Student: The target is the plasmid replication protein RepL domain-containing protein from Methylophaga, and its sequence is: MSKNDYFSDNHWDRLLDIVISTGQVDDLSTTALDVLNRISDNGDPTTYVSLVQLHELKQKTGKKYSSVFRAISELVQAEIIIHRYDIDASVYMLHPRLIHTLTRMVS
The starting binder, a nanobody, is: EVKLVESGGGLVQPGGSLRLSCAASGSISDLKYIGWYRQTPGKQRDLVADIDDDGDTDYGDSVKGRFTISRDNTKNTVYLQMNSLKPEDTAVYYCYGILRSFRQYWGQGTQVTVSS

This is the structural model for those sequences.
Amino acid sequence: MSKNDYFSDNHWDRLLDIVISTGQVDDLSTTALDVLNRISDNGDPTTYVSLVQLHELKQKTGKKYSSVFRAISELVQAEIIIHRYDIDASVYMLHPRLIHTLTRMVS
Amino acid sequence: EVKLVESGGGLVQPGGSLRLSCAASGSISDLKYIGWYRQTPGKQRDLVADIDDDGDTDYGDSVKGRFTISRDNTKNTVYLQMNSLKPEDTAVYYCYGILRSFRQYWGQGTQVTVSS
Repeated sequence: MSKNDYFSDNHWDRLLDIVISTGQVDDLSTTALDVLNRISDNGDPTTYVSLVQLHELKQKTGKKYSSVFRAISELVQAEIIIHRYDIDASVYMLHPRLIHTLTRMVS
Repeated sequence: EVKLVESGGGLVQPGGSLRLSCAASGSISDLKYIGWYRQTPGKQRDLVADIDDDGDTDYGDSVKGRFTISRDNTKNTVYLQMNSLKPEDTAVYYCYGILRSFRQYWGQGTQVTVSS
């Protein structure tokens, strides 16, 4: 990420800064922060959608499935992401309450 | 909606055993994970054990070999057999469940105290 990333089209790249600035870091496990980073890596900047398999998250974090699953549930419960299992188990979206902040950071 | 109720906590001497039960109001097979966390004052909740919908188990490092999680889908109940208890195991034990949607359900907690 360069100094010009301030104008990046990929809103997910900014997500960790928002989580930090809102103080949610202290309430999330280190696994949840790592999982959030991996979900954001797969994020589509124009749709606020991320496609990532649970297996990929396990592999990338080096954690047990139960730890990864609970980490995702921390993020969902904190209203950072929403899980669209009604579409497919791999589909996550950025929570609407954060989109306003991300839109301001990009524009 | 799932409601979880713990039972079986209490006071026990070091080296003793306890068996915790968690009864669910919905089918426990609808939960991707069901199990137990524990919390001591001033600390975050720590994983004790959980069991997934395929029967695969996972344990926290400090309880491996001493604690055994099991489930009985016909009784809609999960059990935690705690053997060789140590004072360090003193905590409030919470039953928890997580749906495939990642929604969490937590019990009210049951106190386990390991003391002479």
Every verdict on binding here is a prediction that rests on a modelled interface, and the structures are computed too; nothing has been measured.

Student: The first candidate carries two substitutions in CDR3, the binder's third loop, counting residues straight along the chain: leucine 99 to isoleucine and phenylalanine 102 to leucine. Would they make the binder better?

Tutor: Probably not; it looks worse. The model can't place either the starting design or this candidate on the target with any confidence, so there are no contacts to explain the drop. Phe102 does lose its aromatic ring, but the two changes come together and neither can be blamed alone. The starting design remains the best design so far.

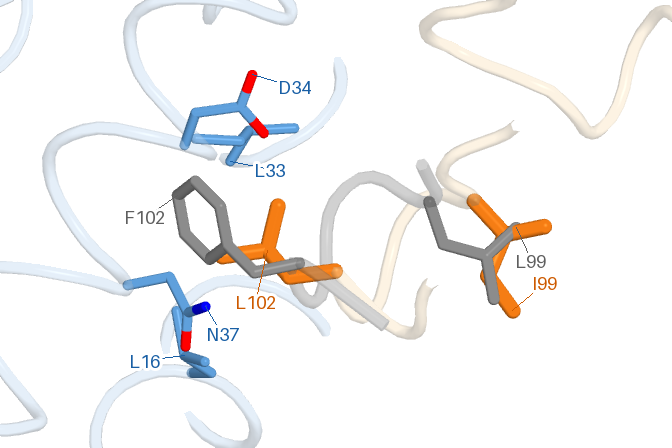
Leucine 99 to isoleucine and phenylalanine 102 to leucine, old side chains gray and new ones orange, with target residues Leu16, Leu33, Asp34 and Asn37 in blue. Only one of the repeated predictions is pictured each time, with dashes for its possible hydrogen bonds; the text follows the consensus of the predictions, so the two can differ.

Student: Next, from the same starting design, serine 101 to glutamine, also in CDR3. Is this candidate likely to gain or lose affinity for the target?

Tutor: Likely to lose affinity, by the prediction. Again neither version has a trustworthy placement, so the contacts can't say why. Glutamine is longer than serine and still polar, so its extra bulk may be the problem. The starting design stays in place.

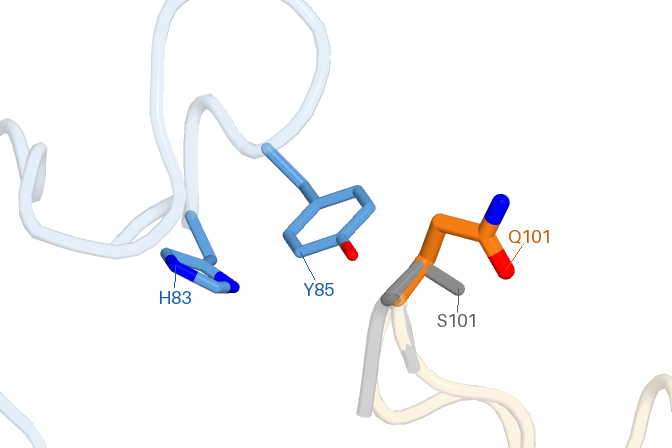
Serine 101 to glutamine, shown with target residues His83 and Tyr85.

Student: Now tyrosine 96 to tryptophan, at the start of CDR3. Is the candidate a stronger binder than the best design so far?

Tutor: Yes, much stronger, according to the prediction. Tyr96 has no dependable contacts to describe, whereas Trp96 is modelled against the target's Ser66 and Arg70. Tryptophan offers a larger aromatic surface, which probably suits the long, positively charged side chain of Arg70. This is a single substitution, so the predicted gain belongs to it. Trp96 is carried forward.

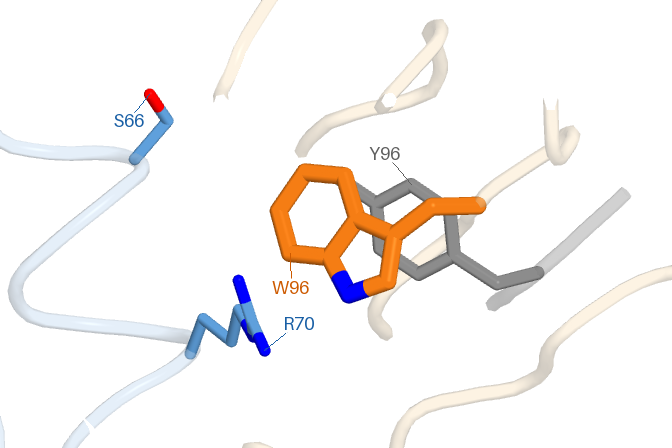
Tyrosine 96 to tryptophan, shown with target residues Ser66 and Arg70.

Student: With Trp96 in place, take arginine 103 to lysine, further along CDR3. Would that be a stronger or a weaker candidate for binding the target?

Tutor: Neither; it seems equivalent in the prediction. Arg103 only grazes the target's Ser73, and Lys103 does the same. Both side chains are long and positively charged, so swapping them probably changes little at such a light contact. The substitution isn't kept, and position 103 stays arginine.

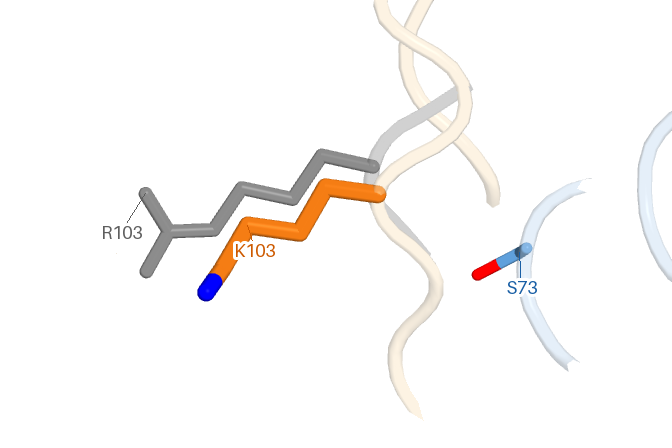
Arginine 103 to lysine, shown with target residue Ser73.

Student: The next candidate pairs arginine 100 to proline with glutamine 104 to aspartate, both in CDR3. What does the pair do to binding?

Tutor: It is predicted to enhance it. At position 100 the contacts hardly change: arginine and proline each make only a light touch on the target's Phe69 and Tyr85. At 104, glutamine rests against Ser73; aspartate keeps that contact and adds hydrogen bonds to Ser73 and Gln77. Those polar partners probably welcome a compact, charged side chain. The new contacts point to Asp104, but the pair was never split, so Pro100 may contribute too. Both are carried forward.

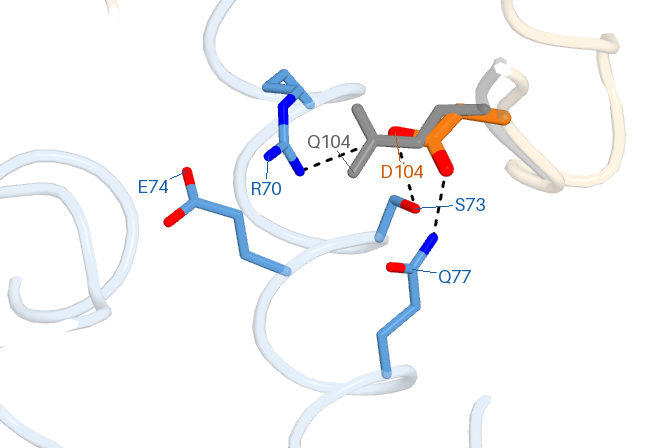
Glutamine 104 to aspartate, shown with target residues Arg70, Ser73, Glu74 and Gln77.

Student: From that design, isoleucine 98 becomes valine and arginine 103 becomes tyrosine, again in CDR3. Is binding impaired?

Tutor: Yes, impaired, the prediction says. The contacts don't show why. Val98 still packs against the target's Phe69, as Ile98 does, and Tyr103 even brushes Ser73, where Arg103 has no lasting contact in this design. Valine is slightly smaller than isoleucine, which may weaken the packing, but the two changes can't be separated. Neither is kept.

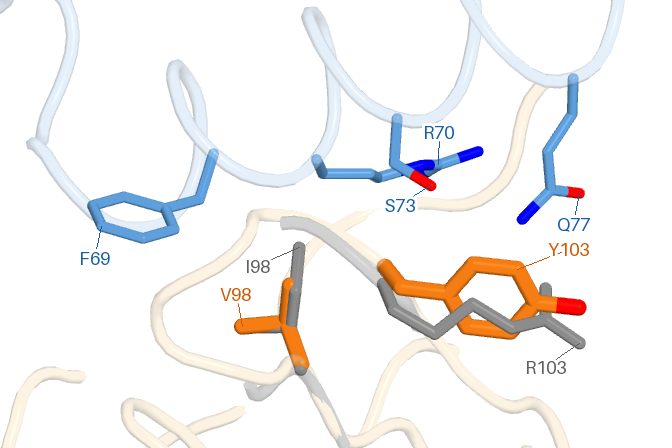
Isoleucine 98 to valine and arginine 103 to tyrosine, shown with target residues Phe69, Arg70, Ser73 and Gln77.

Student: What about serine 101 to asparagine alone? Would it make the binder better?

Tutor: Probably not; it looks unchanged. Ser101 packs against the target's Tyr85, and so does Asn101. Both are small and polar, so the site probably accepts either. The best design so far keeps serine here.

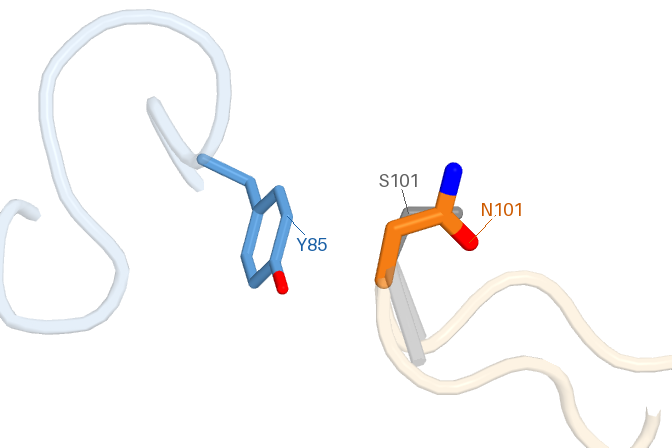
Serine 101 to asparagine, shown with target residue Tyr85.

Student: Moving to CDR1, the first loop: lysine 32 to methionine. Is this candidate likely to gain or lose affinity?

Tutor: Likely to lose a great deal of affinity, by the prediction. Lys32 lies against the target's Phe69. With methionine there, the model no longer finds a placement it can trust, so the whole interface is in doubt and not just this contact. Methionine is also long and flexible but has no charge, which suggests that lysine's positive charge matters. Lys32 stays.

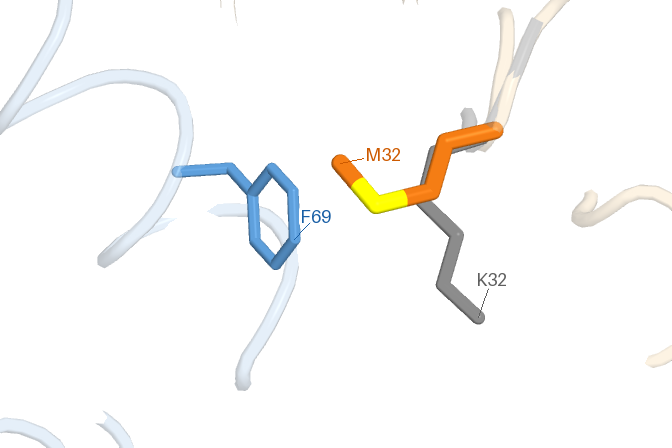
Lysine 32 to methionine, shown with target residue Phe69.

Student: Now a pair across two loops: tyrosine 33 to phenylalanine in CDR1, and tryptophan 96 back to tyrosine in CDR3. Is it a stronger binder than the best design so far?

Tutor: No, far weaker, as predicted. Tyr33 packs against the target's Tyr65, Ser66 and Phe69, and Trp96 against Arg70; with both changed, no reliable placement remains. The return to tyrosine at 96 undoes a substitution that was predicted to help strongly by itself, so it probably accounts for part of the loss. How much comes from Tyr33 losing its hydroxyl is unknown. Both original residues stay.

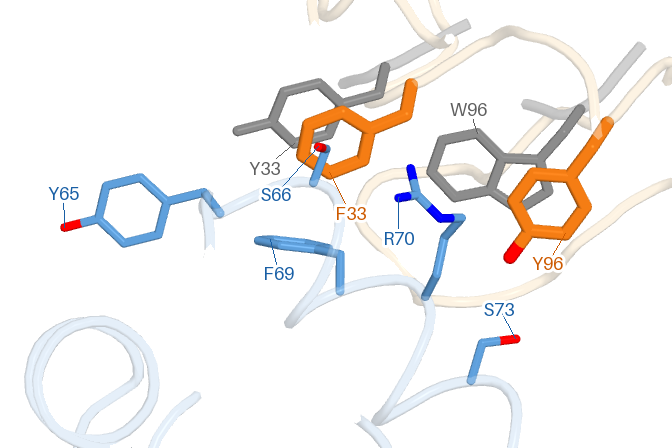
Tyrosine 33 to phenylalanine and tryptophan 96 to tyrosine, shown with target residues Tyr65, Ser66, Phe69, Arg70 and Ser73.

Student: Three changes next: aspartate 50 to glycine in CDR2, the second loop, with leucine 99 to tyrosine and phenylalanine 102 to leucine in CDR3. Would this be a stronger or a weaker candidate?

Tutor: Much weaker, it seems from the prediction. In the best design so far, Asp50 hydrogen-bonds to the target's Ser66, Leu99 lightly touches Phe69, and Phe102 packs among Leu54, Phe69, Ile72, His83 and Tyr85. The candidate has no dependable placement. Glycine has no side chain to bond with Ser66, and leucine lacks the aromatic ring of Phe102, so either could plausibly hurt; the trio doesn't say which does. None is kept.

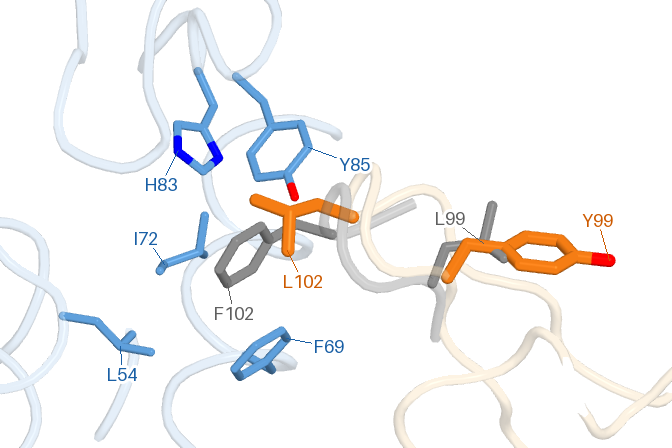
Leucine 99 to tyrosine and phenylalanine 102 to leucine, shown with target residues Leu54, Phe69, Ile72, His83 and Tyr85.

Student: Another trio: tyrosine 33 to tryptophan in CDR1, aspartate 58 to asparagine in CDR2 and leucine 99 to phenylalanine in CDR3. What does it do to binding?

Tutor: It is predicted to impair binding severely. Tyr33 sits against the target's Tyr65, Ser66 and Phe69, Asp58 against Lys64, and Leu99 just reaches Phe69. All of that becomes uncertain in the candidate. Asparagine lacks the negative charge that suits Lys64, while tryptophan and phenylalanine add bulk; any of these may be at fault. The best design so far is unchanged.

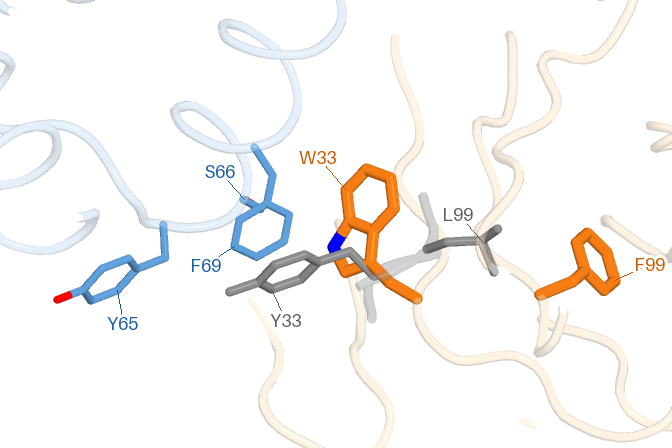
Tyrosine 33 to tryptophan and leucine 99 to phenylalanine, shown with target residues Tyr65, Ser66 and Phe69.

Student: Back in CDR3, isoleucine 98 to glutamate together with serine 101 to valine. Is binding impaired?

Tutor: Yes, badly impaired, in the prediction. Ile98 packs against the target's Phe69 and Ser101 against Tyr85, and the candidate keeps no trustworthy placement. A charged glutamate is a poor match for the greasy ring of Phe69, so it is a likely culprit, though valine 101 came along with it. Neither is carried forward.

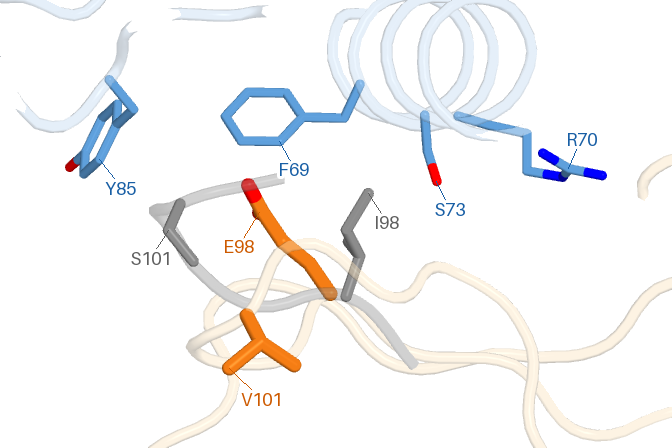
Isoleucine 98 to glutamate and serine 101 to valine, shown with target residues Phe69, Arg70, Ser73 and Tyr85.

Student: Then aspartate 52 to serine in CDR2, with serine 101 to asparagine and arginine 103 to glutamate in CDR3. Would these make the binder better?

Tutor: Probably, yes. The contacts don't explain it, though. Positions 52 and 103 have no lasting contact with the target before or after, and residue 101 packs against Tyr85 either way. The binder even loses a hydrogen bond from the backbone of its Tyr59 to the target's Lys64. Asparagine 101 alone looked neutral earlier, so the predicted gain more likely comes from the other two changes or from the combination. All three are carried forward.

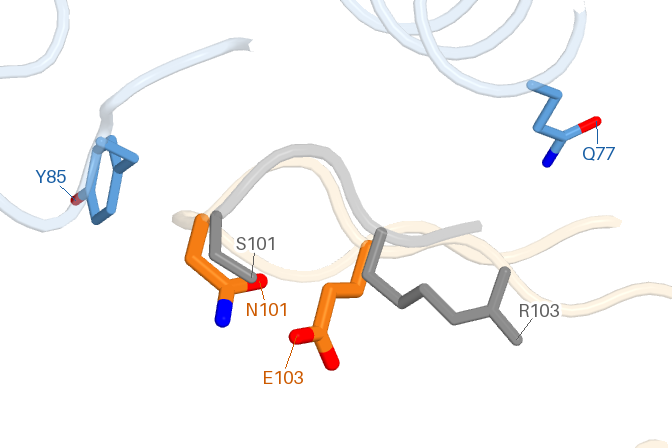
Serine 101 to asparagine and arginine 103 to glutamate, shown with target residues Gln77 and Tyr85.

Student: From this new best design so far, isoleucine 98 to threonine, asparagine 101 to glycine and aspartate 104 to tryptophan, all in CDR3. Gain or loss of affinity?

Tutor: Likely a large loss, the prediction says. Ile98 packs against the target's Phe69 and Asn101 against Tyr85, while Asp104 forms a salt bridge with Arg70 and hydrogen bonds to Ser73 and Gln77. The candidate has no placement to rely on. Tryptophan can't replace aspartate's negative charge opposite Arg70, which is probably costly, but the other two changes may share the blame. None is kept.

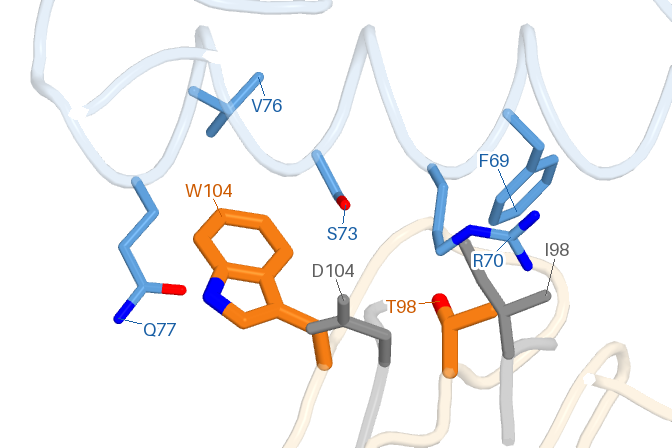
Isoleucine 98 to threonine and aspartate 104 to tryptophan, shown with target residues Phe69, Arg70, Ser73, Val76 and Gln77.

Student: A single change now: phenylalanine 102 to tyrosine in CDR3. Is it a stronger binder than the best design so far?

Tutor: No, weaker, by the prediction. Tyr102 still packs against the target's Phe69, Ile72, His83 and Tyr85, but loses Leu54. Its backbone gains a hydrogen bond to Ser73, while Asp104 loses its salt bridge with Arg70. The added hydroxyl probably fits poorly among mostly greasy neighbours. Phe102 stays.

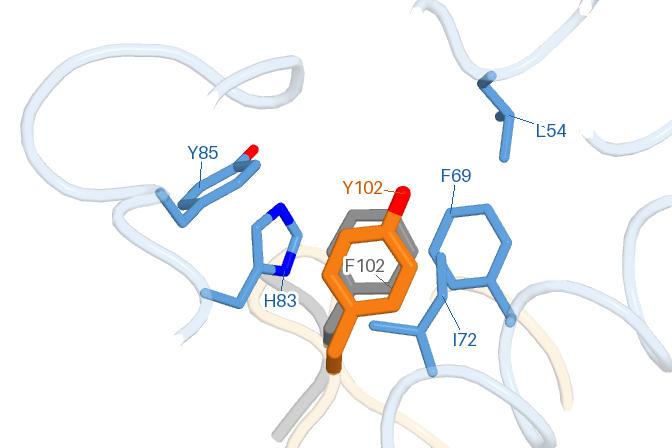
Phenylalanine 102 to tyrosine, shown with target residues Leu54, Phe69, Ile72, His83 and Tyr85.

Student: And isoleucine 98 to leucine, proline 100 to aspartate and asparagine 101 to serine, all in CDR3. Stronger or weaker?

Tutor: Much weaker, it seems from the prediction. Leu98 still packs against the target's Phe69, and Ser101 against Tyr85. Asp100, however, loses proline's light touch on Phe69 and Tyr85. Elsewhere, the binder's Tyr37 no longer packs against Arg70, and its Gln44 loses a hydrogen bond to the backbone of Asp26. A charge beside two aromatic residues may be unwelcome, but the trio isn't separated. None is kept.

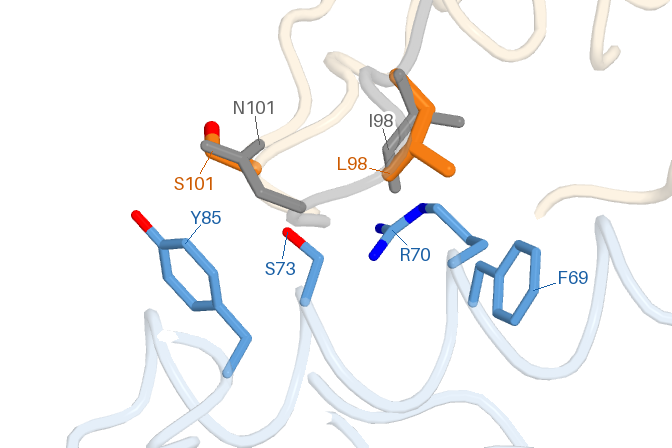
Isoleucine 98 to leucine and asparagine 101 to serine, shown with target residues Phe69, Arg70, Ser73 and Tyr85.

Student: Which design is the overall best, then?

Tutor: The one that brought in Ser52, Asn101 and Glu103, on top of Trp96, Pro100 and Asp104. It is predicted to be far better than the start, and the model now places it with confidence. Its sequence is: EVKLVESGGGLVQPGGSLRLSCAASGSISDLKYIGWYRQTPGKQRDLVADISDDGDTDYGDSVKGRFTISRDNTKNTVYLQMNSLKPEDTAVYYCWGILPNFEDYWGQGTQVTVSS

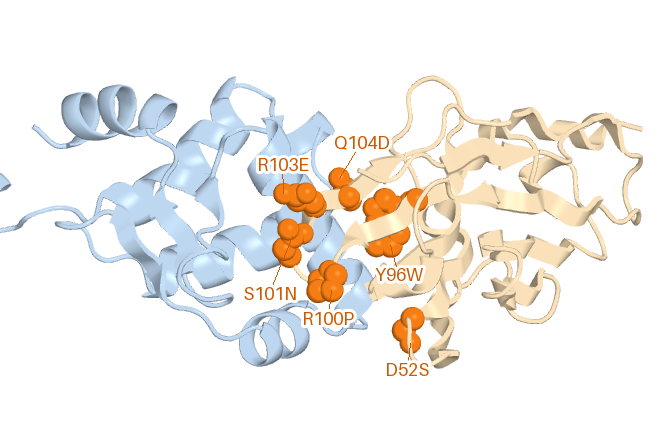
The whole final complex, target in pale blue and binder in pale orange, with the side chains that differ from the start as orange spheres.

Student: So what does this target want from a binder?

Tutor: The predictions favor an aromatic and greasy core ringed by well-placed charges. Phe102 is central, packing against Leu54, Phe69, Ile72, His83 and Tyr85: tyrosine alone is predicted to weaken it, and leucine appears only in losing combinations. Position 96 favors tryptophan, against Arg70. Position 98 favors isoleucine, against Phe69; valine, leucine, threonine and glutamate all sit in losing combinations, so each one's own effect is unsettled.

Around that core, the target's Arg70, Ser73 and Gln77 suit an aspartate at 104. Asp50 bonds to Ser66, and Asp58 lies against Lys64; both are worth keeping, though each was changed only alongside others. In CDR1, Lys32 looks important, since methionine alone is predicted to be very damaging. Tyr33 is best left alone, with the caution that phenylalanine and tryptophan were tried there only in company.

Position 101 takes serine or asparagine about equally, while glutamine looked worse in the starting design. Position 103 is tolerant of arginine or lysine, and glutamate belongs to a winning trio whose gain the contacts don't explain. What the predictions advise against is losing the ring at 102, shrinking the tryptophan at 96, or removing the charge at 32. Putting a charge against Phe69 also looks risky where the binder now offers a greasy side chain, though that rests on combined changes.